Side-chain replacements in a nanobody directed at a Pseudoalteromonas DUF3016 protein

The surface covered by the nanobody was a patch of loops and strands on a DUF3016 domain-containing protein from Pseudoalteromonas. It combined a hydrophobic loop with arginine, lysine and aspartate side chains.

The target sequence was: MKCLHVITLVCLSPLAALAGEANVTWRDFNDYRDVVPANESKAGYHKRIASQFEKHLSKLMAKAPDGYQLNITFDDIDLAGDVRFSMHDIRIVKPIFFPRLKISYTLTDNNGAIVAQAQEKVLKDLSFMDRVRTGRDSEFYYDKRLLSAWYKNEIAAKEQG

The starting nanobody was: ELQLVESGGGLVQAGGSLTVSCAASGRAFRIIFMGWSRQAPGKERELVAGIDEDGDTVYADTVKGRFTISRDNAKNTLYLQMNSLKPEDTAMYYCAALTRDAYRRNYLYWGQGTQVTVSG

Predicted structure:
């Protein structure tokens, strides 16, 4: 009995790509409130923001049940901090330069039923400097923490229900 | 240019109340955040309270429950109601406004400050 060929074909089916997925839609980055780079090209910086946010959301959704889909659009982005254009161009982080994201999303279960959704929901953390940082100086730390807090508080509970 | 003029500071006894205000005038881009910072002698300036363009507020832990920030958009005036004042609240109180131009550049404006002194 040559069951190996059948098992190999079945074992390589789409079930190997389990866990939840995040699908991100971006507006034109030039339309966002603040995604301004300090001392690099806009195109490179915008690609890195997209990559970092997509990777972060995928990591959050990796804990979701199989077949769950998060479809999310970034309607607006205002990164934590403010870029000062001088001989020492850097992004300055002060309490008044809080992170703000506006998102529209739909979370669907493995049958495609909507289990959570919102349109143009504003996420912000006006107290972002009051909490201890738990990581080293990672890029977009405060913005990713804002996404993590939203996911934990508003999305993770719906995945269990 | 945006100008910020504070008023309402003064001397008050511990446990008392005081309202400071900040009138904004002049040409400005969109104001996206306004706030109050304070600086006591020998200390760094700290954000005490703020309000964004959506009306959402933030407070330093040391003033939560005692201070209330509000804004009258029609008058372009920011208020800070300070209740249950303590000697530790003694400071120069500065109004701040953050504006954003059409090119998404931020501009931070400060008033000259108003002195609040709490004796007790």
């Amino acid at each position: 009995m040559k069951c190996l060929h059948v098992i190999t074909l079945v074992c390589l089916s789409p079930l190997a790509a389990l866990a939840g997925e995040a699908n991100v839609t971006w507006r034109d980055f030039n339309d966002y409130r603040d995604v301004v780079p300090a001392n690099e090209s806009k195109a490179g910086y915008h690609k890195r923001i997209a990559s970092q946010f997509e990777k972060h959301l995928s990591k959050l959704m990796a804990k979701a049940p199989d077949g769950y889909q998060l479809n999310i659009t970034f309607d607006d982005i205002d990164l934590a901090g403010d870029v000062r254009f001088s001989m020492h161009d850097i992004r300055i982080v002060k309490p008044i330069f809080f992170p703000r994201l506006k998102i529209s999303y739909t979370l669907t279960d493995n049958n495609g039923a909507i289990v959570a959704q919102a349109q143009e929901k504003v996420l912000k953390d006006l107290s972002f400097m009051d909490r201890v940082r738990t990581g080293r100086d990672s890029e977009f730390y405060y913005d990713k923490r804002l996404l993590s807090a939203w996911y934990k508080n508003e999305i993770a509970a719906k995945e269990q229900g | 240019e945006l100008q910020l003029v504070e008023s309402g500071g003064g001397l008050v006894q511990a446990g008392g109340s005081l309202t400071v205000s900040c009138a904004a005038s002049g040409r400005a881009f969109r104001i996206i955040f306004m706030g109050w910072s304070r600086q006591a002698p020998g200390k760094e300036r700290e954000l005490v309270a703020g309000i964004d363009e959506d009306g959402d507020t933030v407070y330093a832990d040391t003033v939560k429950g005692r201070f209330t920030i509000s804004r009258d958009n029609a008058k372009n005036t920011l208020y800070l109601q300070m209740n249950s004042l303590k000697p530790e609240d003694t400071a120069m109180y500065y109004c701040a406004a953050l504006t954003r131009d059409a090119y998404r550049r931020n501009y931070l404006y400060w008033g000259q400050g108003t002195q609040v002194t709490v004796s007790g």

Residues were numbered sequentially along each chain, not by an antibody scheme. All structures and effects came from computation, and none was measured experimentally. Each variant was built on and compared with the best design so far, called the template.

The first variant combined T57I and V58Y in CDR2 with L98K and T99V in CDR3. Thr57 had grazed target Leu126, Val58 had rested on target Leu126 and Ser127, Leu98 had lain against target Phe97, and Thr99 had made no lasting contact. Predicted affinity was much higher, and this became the template. Tyr58 kept the valine's partners and added a hydrogen bond to target Asp130. Lys98 still lay against Phe97 and formed a salt bridge with target Asp78, taking over from binder Arg100. Both side chains paired packing with a polar tip, which probably helped, although neither replacement was isolated.

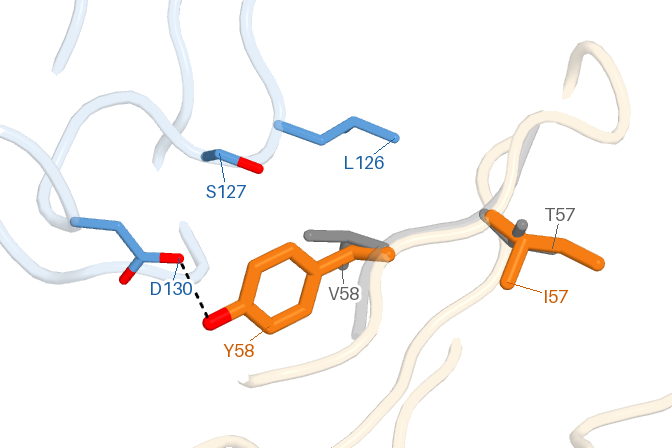
V58Y and T57I near target Leu126, Ser127 and Asp130, with old side chains gray, new ones orange and target residues blue. The close-ups each come from a single predicted structure, whose polar contacts are dashed; only those that persist from model to model count as bonds in the text.

Y103R replaced a CDR3 tyrosine that had no persistent contact with the target. The predicted effect was positive, and the replacement was carried forward. Arg103 found no steady partner either, so the contacts did not explain the gain.

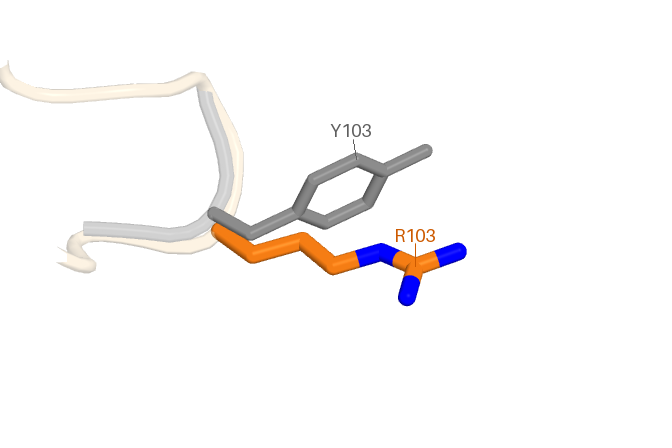
Y103R, with no target residue close enough to be drawn.

Y58V, K98L and V99G were then applied together. Tyr58 had been bonded to target Asp130 and Lys98 to target Asp78, while Val99 had no partner. The variant was expected to be a much weaker binder. Val58 retained only target Leu126, and Leu98 scarcely reached target Phe97. Binder Arg100 regained its bridge to Asp78, but this apparently could not make up for the lost interactions.

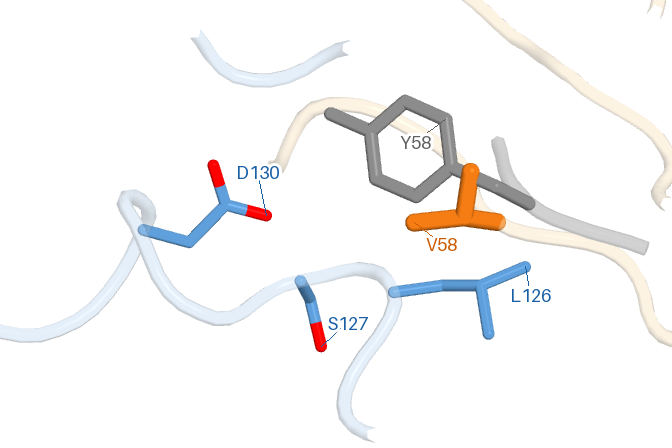
Y58V beside target Leu126, Ser127 and Asp130.

A28I enlarged a CDR1 alanine that made no regular contact with the target. Predicted affinity was essentially unchanged, and the template was retained. The isoleucine also stayed clear of the target, presumably leaving its extra bulk nothing to act on.

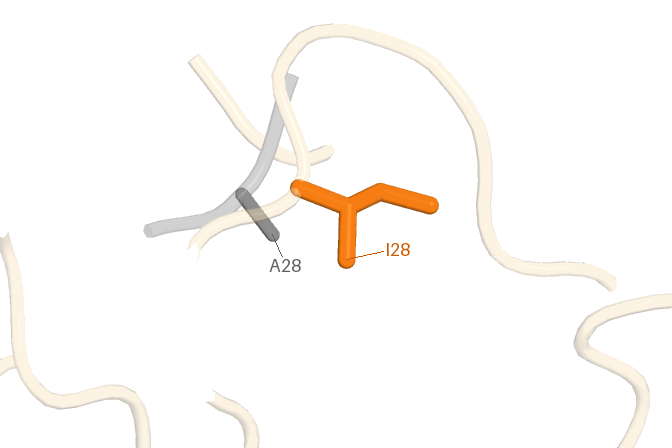
A28I, with no target residue within drawing distance.

A102S added a hydroxyl to a CDR3 residue that likewise lacked a target partner. The predicted effect was about neutral, and the variant was not adopted. The serine formed no lasting contact.

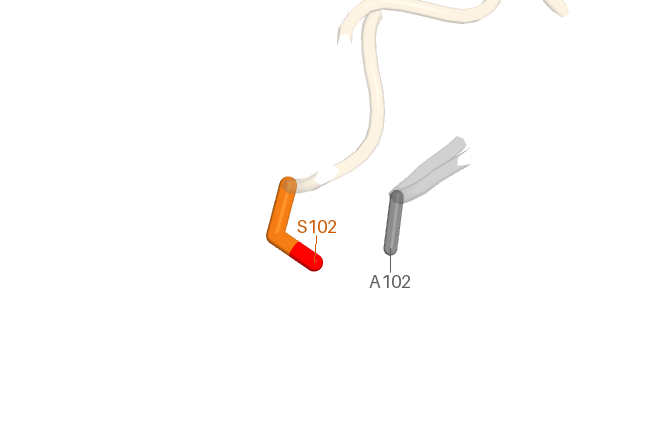
A102S, shown without target residues because none lay near enough.

F33I, D52Y and D54Q altered CDR1 and CDR2. Phe33 had sat against target Ile96 and Phe98, Asp52 had paired with target Lys124, and Asp54 with target Arg100 and Lys124. The combination was predicted to diminish binding sharply, and no reliable placement of the nanobody was obtained. Losing an aromatic ring and two complementary charges was a plausible cause, but their shares could not be separated.

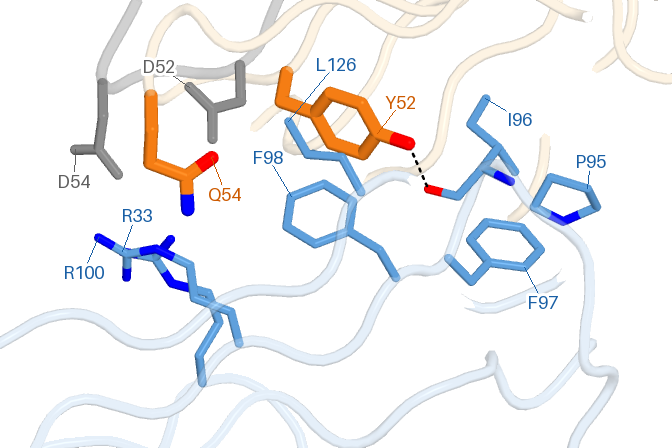
D52Y and D54Q among target residues including Arg33, Phe98, Arg100 and Leu126.

Another variant carried I32D, A102S and R104G. Ile32 in CDR1 had only brushed target Arg33, Ala102 had no partner, and Arg104 had formed a salt bridge with target Asp31 and a hydrogen bond to the backbone of target Asn30. These replacements were predicted to boost binding, and all three entered the template. Asp32 formed a salt bridge with Arg33, whereas Gly104 gave up the arginine's bonds and merely grazed Arg33. Since A102S alone had been neutral, the new charge pair was a likely contributor, though the glycine may also have helped by freeing the loop.

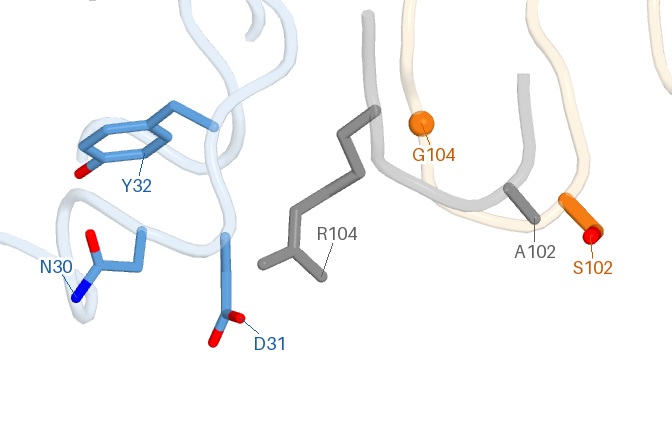
R104G and A102S near target Asn30, Asp31 and Tyr32.

D32I, K98L and L108F replaced the partners of target Arg33 and Asp78, along with a CDR3 leucine that had leaned on target Ile96 and Phe97. Predicted affinity was far lower. Ile32 hardly touched Arg33, Leu98 kept only Phe97, and Phe108 kept only Ile96. The loss of two salt bridges probably mattered, even though binder Arg100 again paired with Asp78.

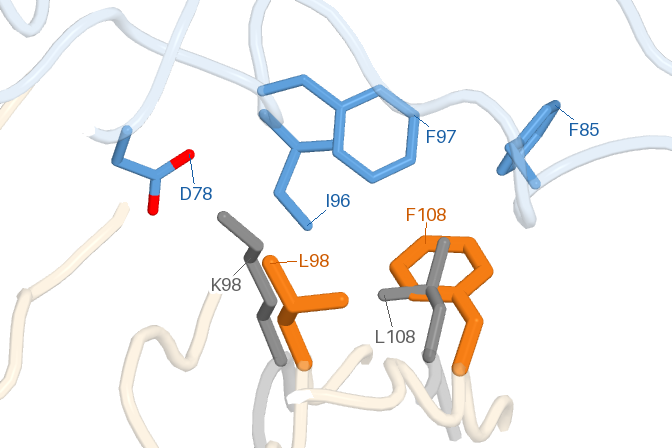
L108F and K98L with target Asp78, Phe85, Ile96 and Phe97.

D56V exchanged a single CDR2 aspartate that had lain against target Lys124 and formed a salt bridge with it. The predicted effect was strongly negative. Val56 contacted target Lys124 and Leu126 but offered no charge, and binder Leu108 lost contact with target Ile96. Hydrophobic packing thus seemed a poor substitute for a carboxylate beside this lysine.

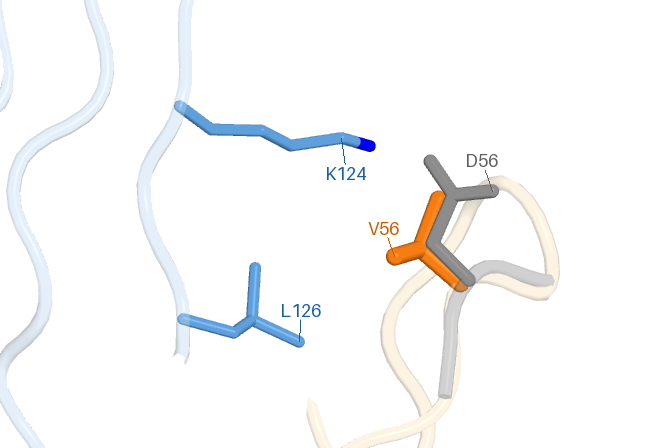
D56V next to target Lys124 and Leu126.

D32I, E53D, I57T and Y58V were tested as a set. Asp32 and Glu53 had both paired with target Arg33, Ile57 had skimmed target Leu126, and Tyr58 had covered target Leu126, Ser127 and Asp130. A much weaker binder was expected. The nanobody shifted, with Thr57 making a backbone hydrogen bond to target Lys124 and Val58 settling against target Phe98, Lys124 and Leu126. Asp53 still bridged to Arg33, but Ile32 could not, and binder Asp52 and Asp54 lost their bridges to Lys124. The new contacts apparently did not offset these broken charge pairs.

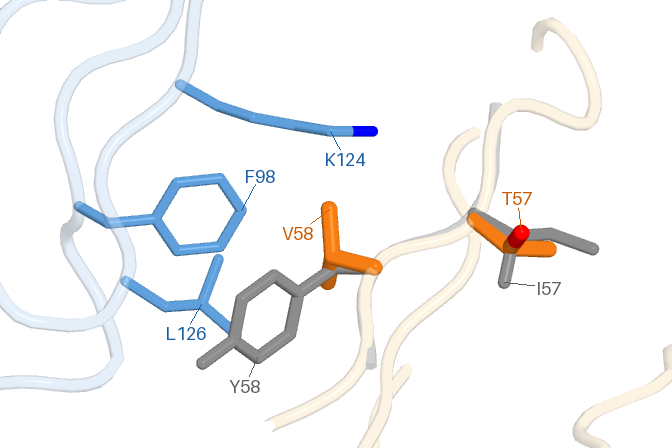
Y58V and I57T near target Phe98, Lys124 and Leu126, with the old binder laid onto the new pose.

F33M, D52S, Y58K and L108I spanned all three CDRs. Phe33 and Leu108 had covered the target's hydrophobic loop, Asp52 had engaged target Phe98 and Lys124, and Tyr58 had reached target Asp130. Together they were predicted to diminish binding greatly. The complex could not be modelled with confidence, so the idea that packing and charge pairing had both suffered remained an inference.

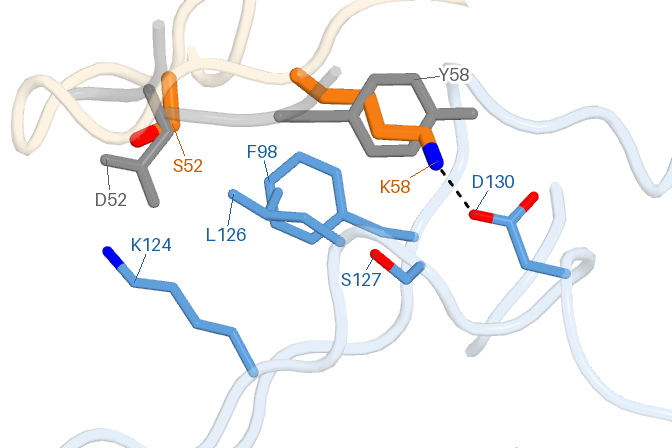
Y58K and D52S with target Phe98, Lys124, Leu126, Ser127 and Asp130.

D52R alone reversed the charge of the aspartate that had touched target Phe98 and bridged to target Lys124. Predicted affinity was much lower, and no dependable binding geometry emerged. A long cationic side chain would probably crowd this site and repel the lysine. Every variant lacking Asp52 had fared similarly, consistent with a need for its carboxylate.

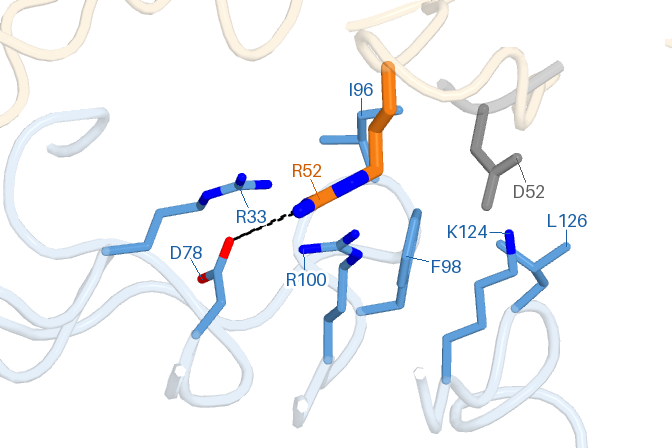
D52R amid target residues including Arg33, Phe98, Arg100 and Lys124.

D32I, F33W, E53D and Y58V changed both acidic partners of target Arg33, the ring lying on target Ile96 and Phe98, and the tyrosine bonded to target Asp130. The predicted effect was large and negative. The nanobody's position was uncertain, and the tryptophan could not be singled out, because the other three replacements had already appeared together in an unfavorable variant.

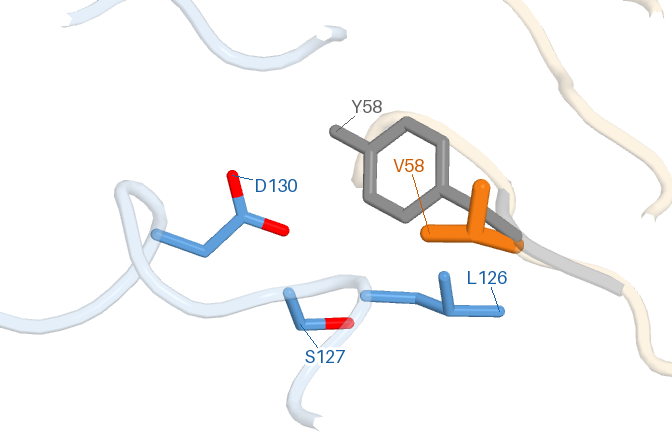
Y58V near target Leu126, Ser127 and Asp130, with the variant laid onto the template's pose.

D56A, I57Y and Y58L replaced consecutive CDR2 residues that had, respectively, bridged to target Lys124, grazed target Leu126 and hydrogen-bonded to target Asp130. This variant was expected to be a far weaker binder. Ala56 scarcely reached Lys124, Tyr57 added no contact, and Leu58 held only Leu126. As in earlier variants, aliphatic side chains at binder positions 56 and 58 seemed unable to stand in for polar ones.

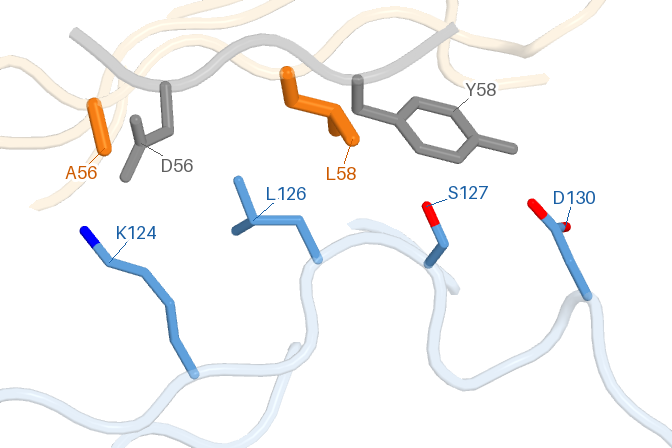
Y58L and D56A beside target Lys124, Leu126, Ser127 and Asp130.

E53D shortened by one methylene the CDR2 glutamate that had paired with target Arg33. It was predicted to diminish binding substantially. Asp53 kept the salt bridge, so the contacts did not account for the loss, although the shorter side chain may have met the arginine with poorer geometry. This replacement might also have contributed to the losses in both combinations that contained it.

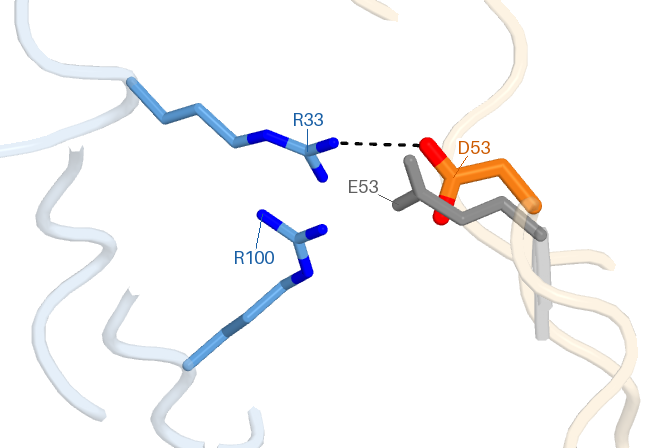
E53D with target Arg33 and Arg100.

The best design overall carried I32D, T57I, V58Y, L98K, T99V, A102S, Y103R and R104G. Its interface was modelled with confidence, and its predicted affinity was much higher than that of the starting nanobody.

Its sequence was: ELQLVESGGGLVQAGGSLTVSCAASGRAFRIDFMGWSRQAPGKERELVAGIDEDGDIYYADTVKGRFTISRDNAKNTLYLQMNSLKPEDTAMYYCAAKVRDSRGRNYLYWGQGTQVTVSG

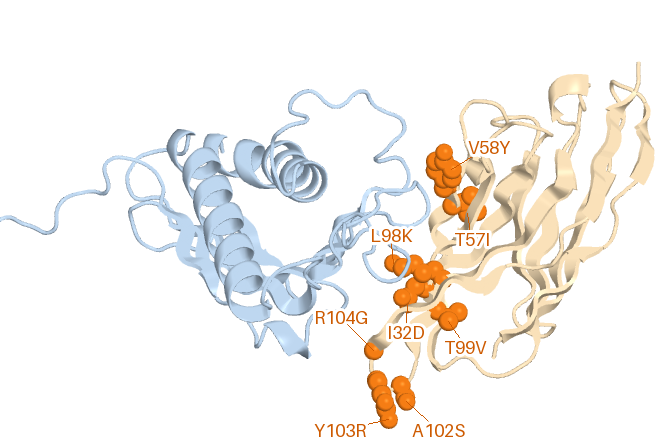
The final complex, with the target pale blue, the binder pale orange and side chains differing from the start as orange spheres.

Taken together, the predictions favored a binder that met the target's basic residues with acids: Asp52, Asp54 and Asp56 around target Lys124, Asp54 also at target Arg100, and Asp32 and Glu53 at target Arg33. Single replacements supported Asp52, Glu53 and Asp56 most directly. Combined replacements pointed to Phe33 and Leu108 as cover for the target's hydrophobic loop, and to side chains that both packed and made a polar bond, namely Tyr58 at target Asp130 and Lys98 at target Asp78. Within the binder, the predictions argued against removing or reversing the acidic charges, shortening Glu53, and placing purely aliphatic residues at positions 58 and 98.